# Notebook: a minibinder for a diguanylate cyclase from Vibrio cholerae

The target is a diguanylate cyclase from Vibrio cholerae, possibly one domain of the full protein. Every structure and effect described here was computed by a prediction model, not measured, and real binding may differ.

Target sequence: MNRRAFKQQLSHALIKAKRSNMKLALLFFDLDKFKEINDTKGHEVGDLVLQEIAQRLKGSIRESDFCGRLGGDEFVVCLDLLQDHSGVINKAYQMLEKLQKPLQLNQESLEIGVSIGVALYPEQATQVPELLRIADEAMYTAKHQSGNTVYCAHQDKHDHTSLVS

Starting design, a 74-residue minibinder: MTLEKLLKGFDLNTLDQLFQAGFAVRWEIGDVEDYAEEKGDKELYREYSRLFDELKEFFEKRMDEEIAKIEAQQ

Predicted structure:
Amino acid sequence: MNRRAFKQQLSHALIKAKRSNMKLALLFFDLDKFKEINDTKGHEVGDLVLQEIAQRLKGSIRESDFCGRLGGDEFVVCLDLLQDHSGVINKAYQMLEKLQKPLQLNQESLEIGVSIGVALYPEQATQVPELLRIADEAMYTAKHQSGNTVYCAHQDKHDHTSLVS
Amino acid sequence: MTLEKLLKGFDLNTLDQLFQAGFAVRWEIGDVEDYAEEKGDKELYREYSRLFDELKEFFEKRMDEEIAKIEAQQ
Repeated sequence: MNRRAFKQQLSHALIKAKRSNMKLALLFFDLDKFKEINDTKGHEVGDLVLQEIAQRLKGSIRESDFCGRLGGDEFVVCLDLLQDHSGVINKAYQMLEKLQKPLQLNQESLEIGVSIGVALYPEQATQVPELLRIADEAMYTAKHQSGNTVYCAHQDKHDHTSLVS
Repeated sequence: MTLEKLLKGFDLNTLDQLFQAGFAVRWEIGDVEDYAEEKGDKELYREYSRLFDELKEFFEKRMDEEIAKIEAQQ
């Protein structure tokens, strides 16, 4: 899905979430050191990496969820129709685990890290442009803290959930 | 299209402005990449993919520099 189609579907999802009093989460993905893969192995290998990552993302989301490519090595996922956010970070780490598994490309086995930024509707913002910006900023933070990790600026503690890290 | 023309009209003096402009410009480039891919225009696609990488490096470098300035003032 291209970024125009993704933005349109996100707009519809926010309208639906507001009407049904449901939540959603945006996840932005950046491939760590992807430029090095292009530089050392060529654009053909880089394109195969992007194709494999896109397939893994599609295979890791529900039918109600949707994903797109922002451009270059950047991807986006919307986790739609959520009752709460209690499992979002765990889901993001599960997706990270799948994405970082070795890539079998031609006769090579490659590994790549992934930095994930998370934005939460409605707790962090209620409008598409601000949600996208928050997810982008979170992705930058994840990349520059360590890479190959998940970051969400919002600390969400639920009195109904006893999970404490 | 050049980096200078894409940056026209953006204020790049603060970290927040750098994040806003960086996202907005990457989004614009991505629209052109999508159009080029839909039309099978490989030359246009590669041109804007290269521009995407250049802008990403530019904004990341500027954001890192701005963060370093803020930290040095503490």

## Helices 2 and 3 against the target

The first mutant carried E60P, in helix 3 of the binder. It ranked worse than the current lead, which at this point was the starting design. Glu60 had formed a salt bridge with the target's Lys143. With Pro60 the model no longer settled on a reliable placement, so no new contacts could be read. Proline lacks the charge to pair with a lysine and tends to disrupt helices, which probably explains the drop.

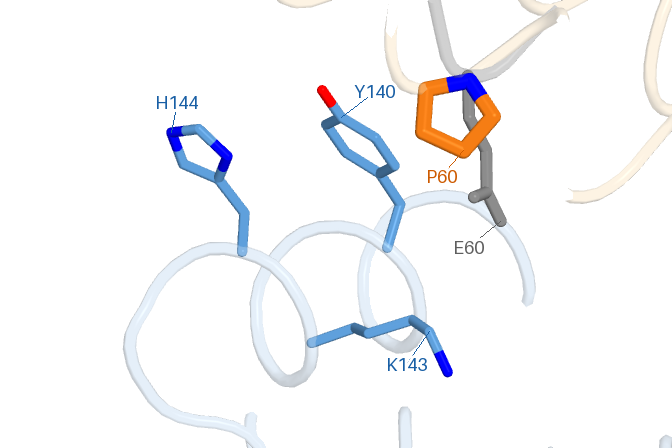
E60P beside the target's Tyr140, Lys143 and His144, with the old side chain in gray, the new one in orange and the target's residues in blue. Throughout, dashed lines are the polar contacts of just the one model drawn; some don't hold up in repeat predictions, and the text doesn't count them.

The next mutant combined R26T and D34G in helix 2 with F52H in helix 3. Predicted affinity was far lower, and the lead stood. Before the change, Arg26 had paired with the target's Glu74 and Asp136, Asp34 had rested against Asn2, and Phe52 had covered Gly71 and Glu74. Afterward the binder had no dependable position on the target. Threonine cannot replace arginine's positive charge between two acidic residues, a likely contributor, but the three mutations were not separated.

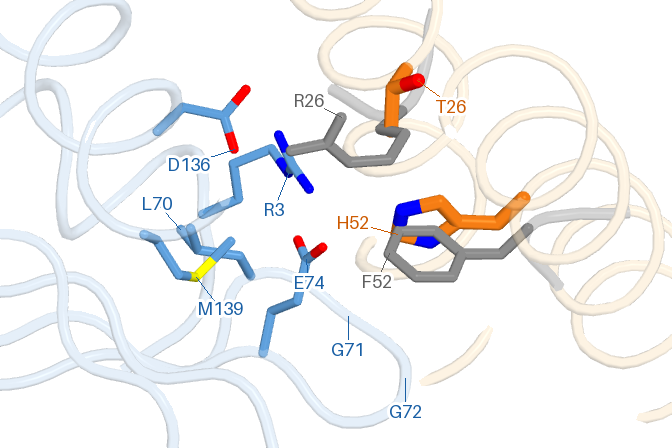
F52H and R26T, with the target's Gly71, Glu74 and Asp136 among the residues drawn.

E38P, in helix 2, came next, and the predicted effect was strongly negative. Glu38 had only a marginal contact with the target's Arg4, so the lost contact was too small to explain such a large fall. The mutant's pose could not be trusted either. The likelier cause is proline's poor fit within a helix, which could have disturbed the binder itself.

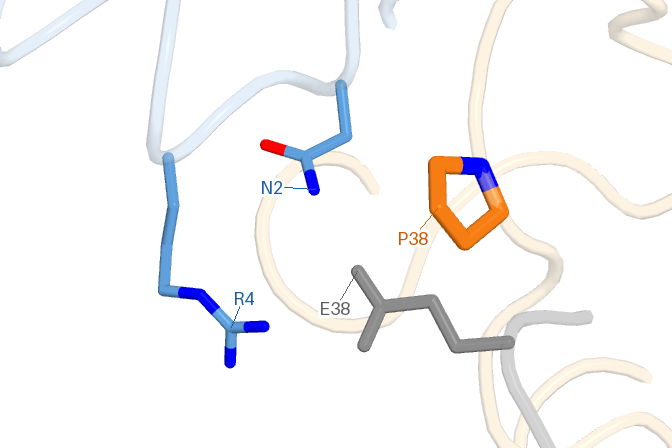
E38P laid onto the earlier design's pose, near the target's Asn2 and Arg4.

Another triple mutant brought together G30V in helix 2 and K56N and E57M in helix 3. It was expected to be a much weaker binder than the current lead. Gly30 had made a hydrogen bond through its backbone to the target's Arg3. Lys56 had formed salt bridges with Asp30, Asp73 and Glu74, although it also sat near the like-charged Lys143, and Glu57 had lain against Lys35. None of this could be traced in the mutant, whose placement was unreliable. Asparagine carries no charge to answer three acidic residues, which may have mattered, but the blame cannot be divided among the mutations.

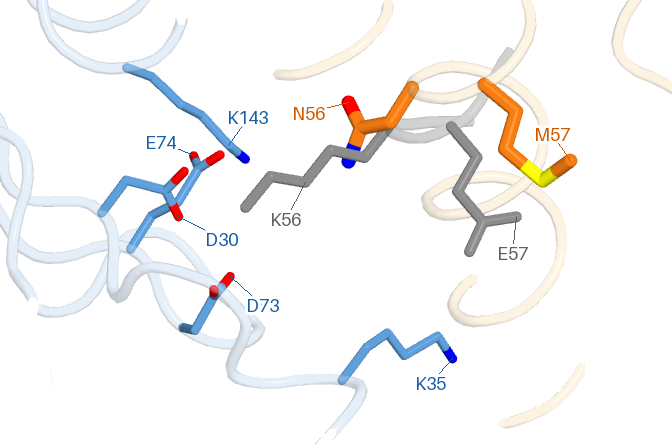
K56N and E57M, with the target's Asp30, Lys35, Asp73, Glu74 and Lys143.

## From Asn2 and His43 to the Tyr140 helix

The following mutant had a single mutation, D34L, in helix 2. It ranked better and became the current lead, so Leu34 was carried forward. Asp34 had touched only the target's Asn2, whereas Leu34 packed on Arg69 and Gly71. Nearby, the binder's Asp31 gained a salt bridge with Arg3, and its Glu33 gained one with Arg69 along with packing on Gly71. Leucine's larger nonpolar side chain probably suited this surface better than a short, charged one.

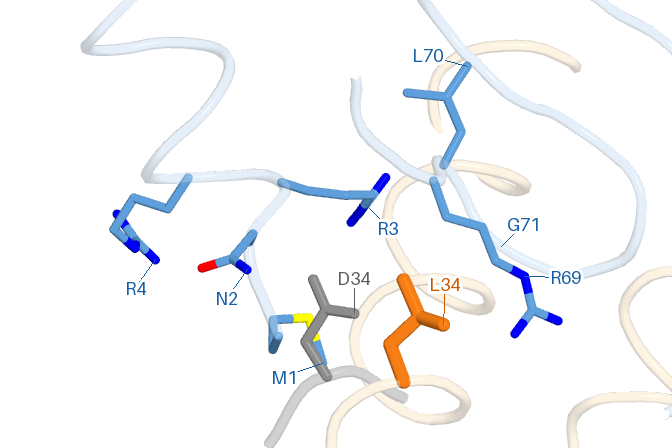
D34L, with the target's Asn2, Arg69 and Gly71 among the residues drawn.

R46D was tried next, in helix 3. It was predicted to impair binding, and the lead was unchanged. Arg46 had packed on the target's His43, while Asp46 made no lasting contact. Aspartate is much shorter than arginine, so the likely loss was simply one of reach.

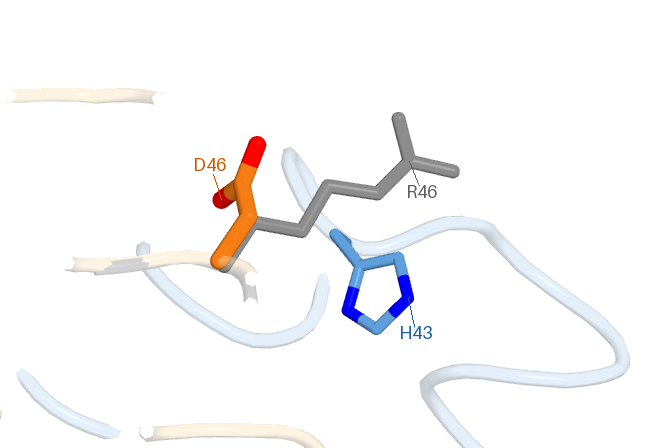
R46D beside the target's His43.

A further mutant joined F19V and F23N in helix 2 with Y45K in helix 3. It ranked far worse. Phe19 had packed on the target's Glu137 and Tyr140, but Val19 kept only Glu137. Phe23 had covered Phe28, Leu132 and Asp136, but Asn23 kept only Asp136. At position 45, a hydrogen bond from tyrosine to Asp47 gave way to a salt bridge from lysine, and the binder's Trp27 gained packing on Phe28. These gains did not rescue the mutant. Valine and asparagine offer less nonpolar surface than phenylalanine, which fits the fall, though no single mutation can be held responsible.

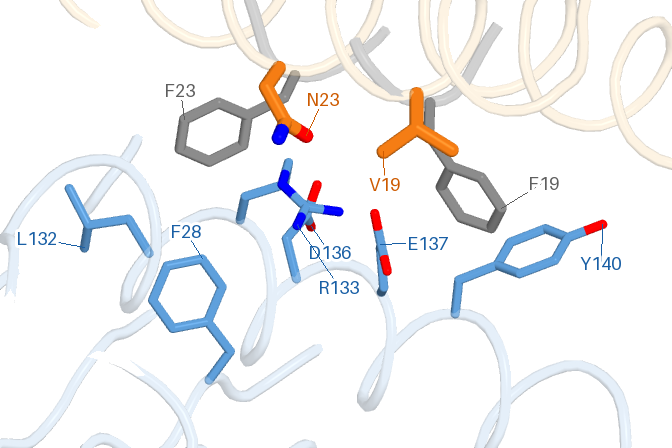
F23N and F19V, with the target's Phe28, Leu132, Asp136, Glu137 and Tyr140 among the residues drawn.

## Around the target's Lys143 and Lys35

Position 60 in helix 3 was then revisited with E60M. The mutant ranked about level with the current lead and was not adopted. Glu60 had packed on the target's Tyr140 and Lys143 and formed a salt bridge with Lys143, but it also lay close to the like-charged Asp30. Met60 kept the packing and gave up both charge effects. The lost attraction and the relieved repulsion may roughly have canceled.

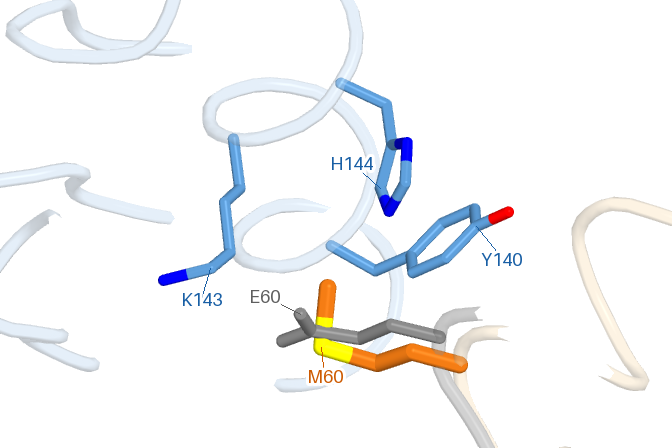
E60M, with the target's Tyr140, Lys143 and His144.

Another helix 3 mutant carried E57D. Predicted affinity was essentially unchanged, and the lead kept Glu57. Both the old and the new side chain came only marginally near the target's Lys35. The mutation shortened the side chain but preserved its negative charge, so little was expected to shift.

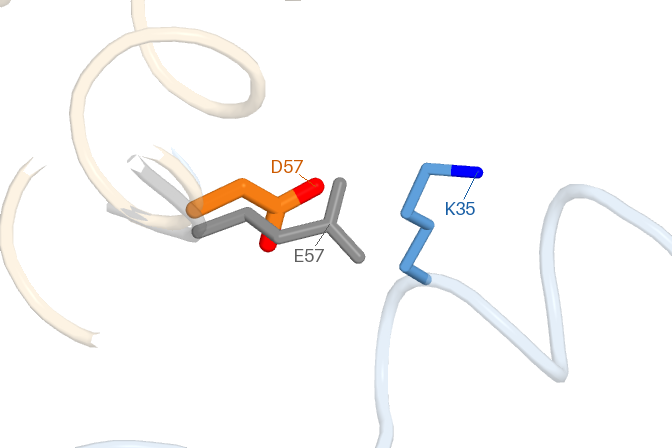
E57D beside the target's Lys35.

## Aromatic and charged positions on both helices

The next mutant combined F19L and R26K in helix 2 with F52I in helix 3. It was expected to be a far weaker binder. In the lead, Phe19 packed on the target's Glu137 and Tyr140, Arg26 bridged Glu74 and Asp136, and Phe52 lay on Gly71, Gly72 and Glu74. The mutant yielded no trustworthy placement. Lysine keeps arginine's positive charge, so loss of charge cannot be the explanation here. The contacts do not show which mutation did the damage.

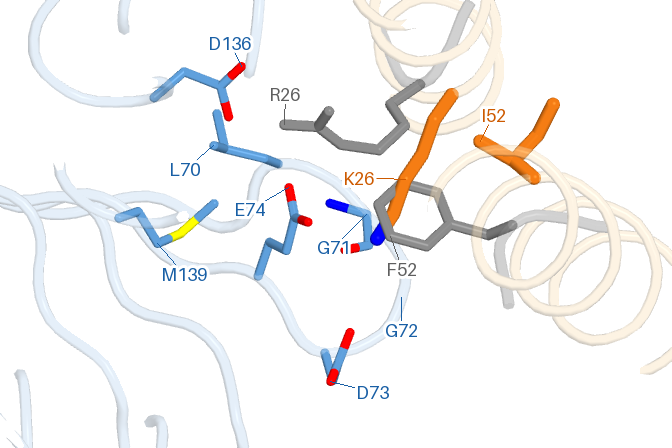
R26K and F52I laid onto the earlier design's pose, with the target's Gly71, Gly72, Glu74 and Asp136 among the residues drawn.

W27Y, in helix 2, was then tested together with Y45N and K56V in helix 3. The predicted effect was strongly negative. Trp27 had packed on the target's Arg3, Leu70 and Leu132, with a backbone hydrogen bond to Arg3. Tyr45 had hydrogen-bonded to Asp47, and Lys56 had paired with Asp30, Asp73 and Glu74. The mutant had no reliable pose to compare. Valine removes a positive charge from an acidic patch, a plausible part of the loss, but the combination hides each mutation's share.

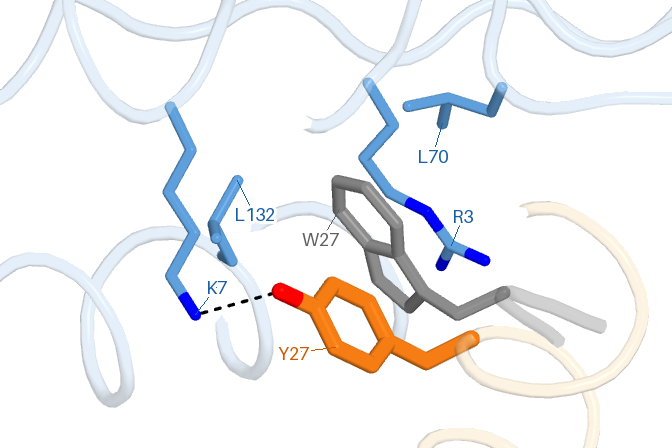
W27Y, with the target's Arg3, Lys7, Leu70 and Leu132.

Position 46 in helix 3 was tried again, this time with R46H. The mutant ranked worse than the current lead. His46, like Asp46 before it, made no stable contact in place of arginine's packing on the target's His43. The binder's Tyr45 also lost its hydrogen bond to Asp47, and Glu60 lost its packing on Tyr140. Histidine is shorter than arginine, so limited reach again fits the result.

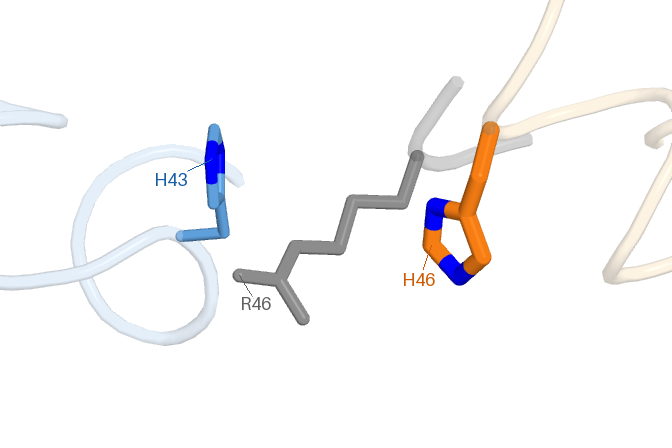
R46H beside the target's His43.

L34S returned to the position in helix 2 that had changed earlier. Predicted affinity was lower, and Leu34 stayed. The leucine's packing on the target's Arg69 and Gly71 disappeared, and Ser34 only grazed Asn2 and Arg3. There were compensations: the binder's Glu38 gained a hydrogen bond to Asn2, and Tyr45 exchanged its bond to Asp47 for one to Arg69. Serine is small and polar, and probably could not supply the packing that leucine had provided.

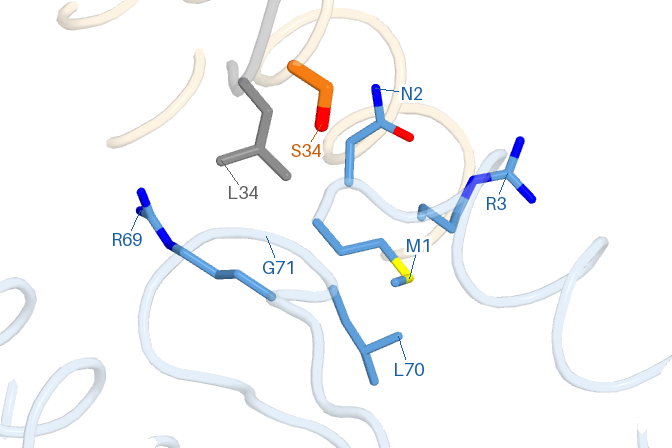
L34S, with the target's Asn2, Arg3, Arg69 and Gly71 among the residues drawn.

Another triple mutant carried F19L and G22S in helix 2 and E60D in helix 3. It ranked better and became the current lead, taking Leu19, Ser22 and Asp60 forward together with Leu34. Leu19 packed on the target's Glu137 and Tyr140 just as Phe19 had. Position 22 had no steady contact before or after. Asp60 kept the salt bridge and packing with Lys143, while losing the packing on Tyr140 and the closeness to Asp30. The shorter acid may have helped by keeping its attraction to lysine away from that like charge. Still, the improvement belongs to the set, since no mutant separated its members.

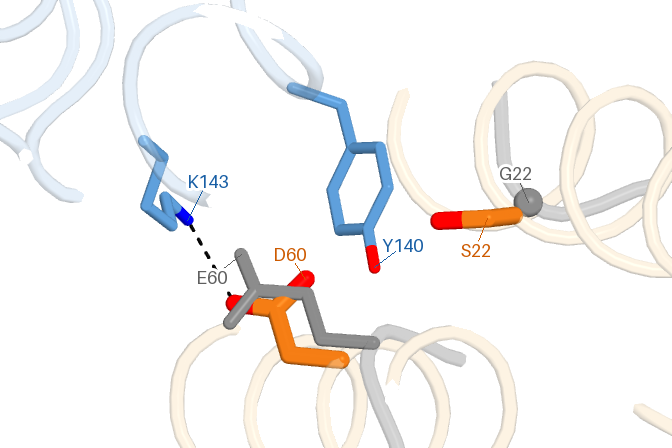
E60D and G22S, with the target's Tyr140 and Lys143.

Y48W, in helix 3, followed. It was expected to be a weaker binder. Neither the tyrosine nor the tryptophan had a steady contact with the target, so the interface gives no explanation for the drop.

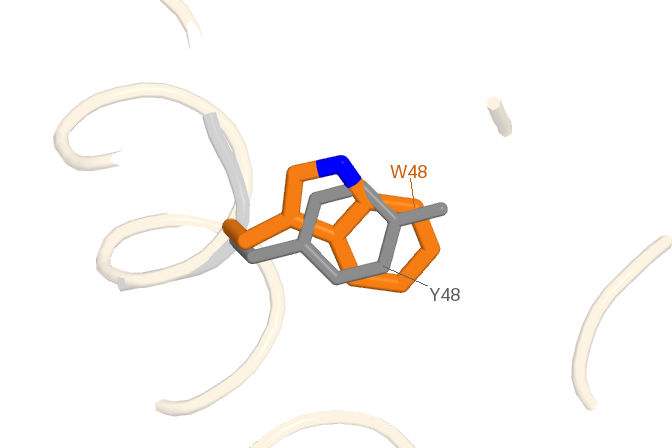
Y48W, with no target residue close enough to be drawn.

## The Arg69 to Glu74 stretch

The next mutant changed one aromatic residue to another in helix 3: F52Y. It ranked far worse. Tyr52 kept the packing on the target's Gly71, Gly72 and Glu74, and its side chain even added hydrogen bonds to Gly71's backbone and to Glu74. Elsewhere, the binder's Asp53 lost its packing on Lys35, and Lys56 lost its salt bridge with Glu74. The contacts do not clearly account for so large a fall. The added hydroxyl may have been unwelcome where a plain nonpolar ring had fitted.

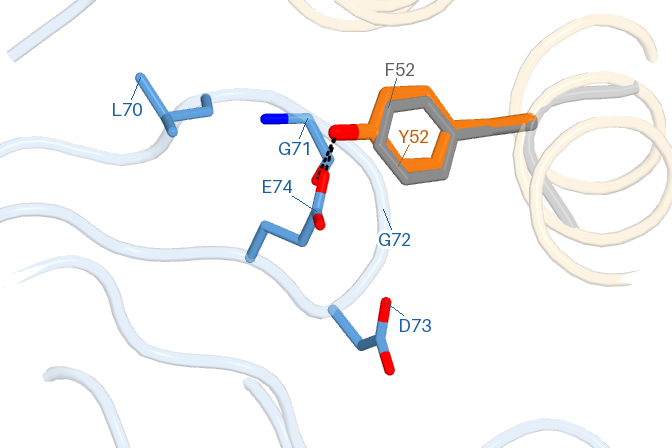
F52Y, with the target's Gly71, Gly72 and Glu74 among the residues drawn.

E33Y placed an aromatic residue in helix 2. Binding was predicted to be severely impaired. Glu33 had formed a salt bridge with the target's Arg69, and its side chain had hydrogen-bonded to Gly72's backbone. Tyr33 packed on Gly71 and Gly72 but made neither polar contact. The binder's Trp27 gained a backbone hydrogen bond to Arg3, while Arg46 lost a salt bridge with Asp47. Tyrosine is neutral and cannot match glutamate's attraction to arginine, the most likely reason for the loss.

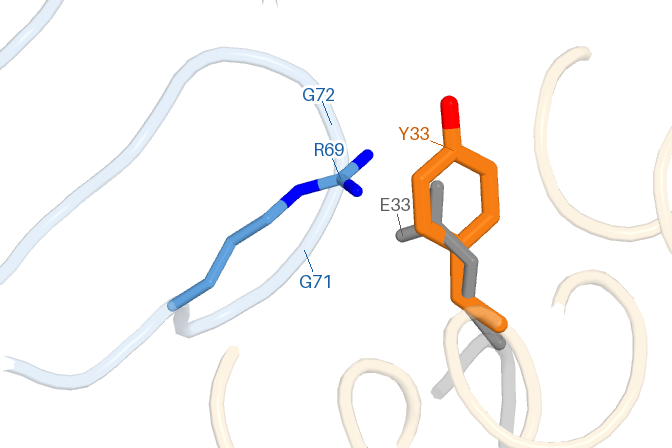
E33Y, with the target's Arg69, Gly71 and Gly72.

A triple mutant then combined F23I and L34D in helix 2 with F52R in helix 3. Its predicted affinity was far lower. Phe23 had packed on the target's Phe28, Leu132 and Asp136, Leu34 on Arg69, Leu70 and Gly71, and Phe52 on Gly71, Gly72 and Glu74. No reliable arrangement replaced them. All three mutations gave up nonpolar packing in some measure, which fits the result without singling one out. An arginine facing Glu74 did not save the mutant.

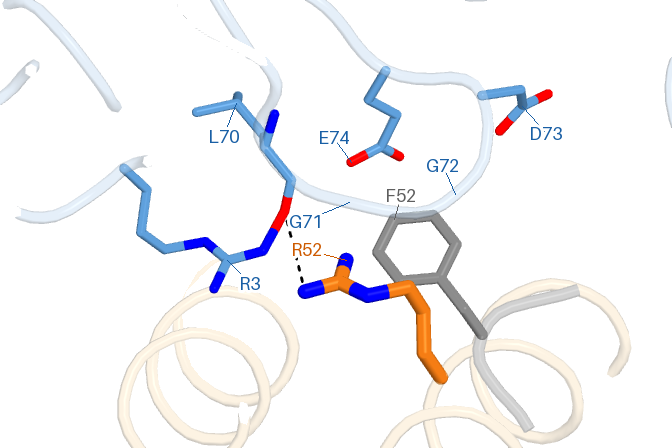
F52R, with the target's Gly71, Gly72, Asp73 and Glu74 among the residues drawn.

## Helix 3 at position 55

L55A shortened a side chain in helix 3. The mutant ranked better, and Ala55 joined the current lead. Neither leucine nor alanine had a steady contact with the target. The binder's Asp53 lost its packing on Lys35, and Lys56 lost its packing and salt bridge with Glu74, so the contacts do not explain the gain. Similar losses had accompanied F52Y, which suggests that they were not decisive there.

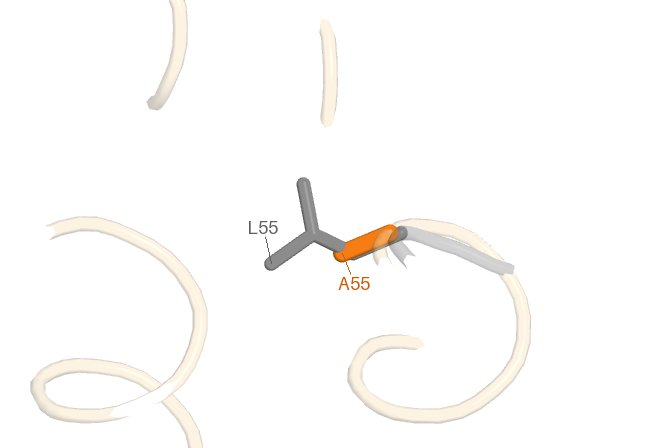
L55A, with no target residue close enough to be drawn.

This last mutant was the best design overall, ranking far better than the starting design. It carried F19L, G22S, D34L, E60D and L55A.

Final design: MTLEKLLKGFDLNTLDQLLQASFAVRWEIGDVELYAEEKGDKELYREYSRLFDEAKEFFDKRMDEEIAKIEAQQ

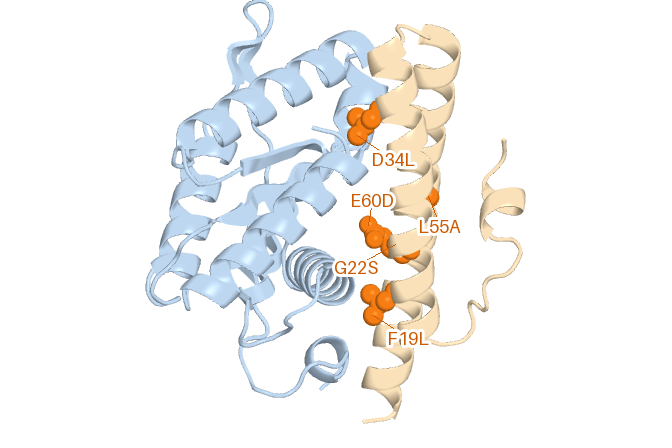
The whole final complex, with the target in pale blue, the binder in pale orange and the side chains that differ from the start as orange spheres.

## What this target wants from a binder

The predictions favor a binder that lays nonpolar side chains between the target's charged residues and meets those charges with opposite ones. On helix 2, Leu19 covered Glu137 and Tyr140, Phe23 covered Phe28 and Leu132, and Trp27 covered Leu70 and Leu132. Leucine at 19 appeared in both a better and a far worse combination, so it seems tolerated, not proven superior. Replacements at 23 and 27 failed only in company, which makes keeping those aromatics prudent but not established.

Position 34 gave a clearer lesson: leucine, packed on Arg69 and Gly71, ranked above both aspartate and serine. Position 52 favored phenylalanine. Tyrosine alone was far worse there, and histidine, isoleucine and arginine all appeared in failed combinations.

Among the charged positions, Glu33 was best left acidic to face Arg69 and Gly72. Arg26, near Glu74 and Asp136, and Lys56, near Asp30 and Asp73, looked worth keeping, although they were changed only alongside other residues. Arg46 outranked both shorter replacements. Position 60 was more forgiving: methionine matched glutamate, and aspartate, which kept the link to Lys143, belonged to a better set.

The predictions advise against proline at 38 or 60, and against trading Glu33's charge for an aromatic ring. They also caution against judging by contacts alone, because Y48W and L55A shifted the ranking in opposite directions without touching the target.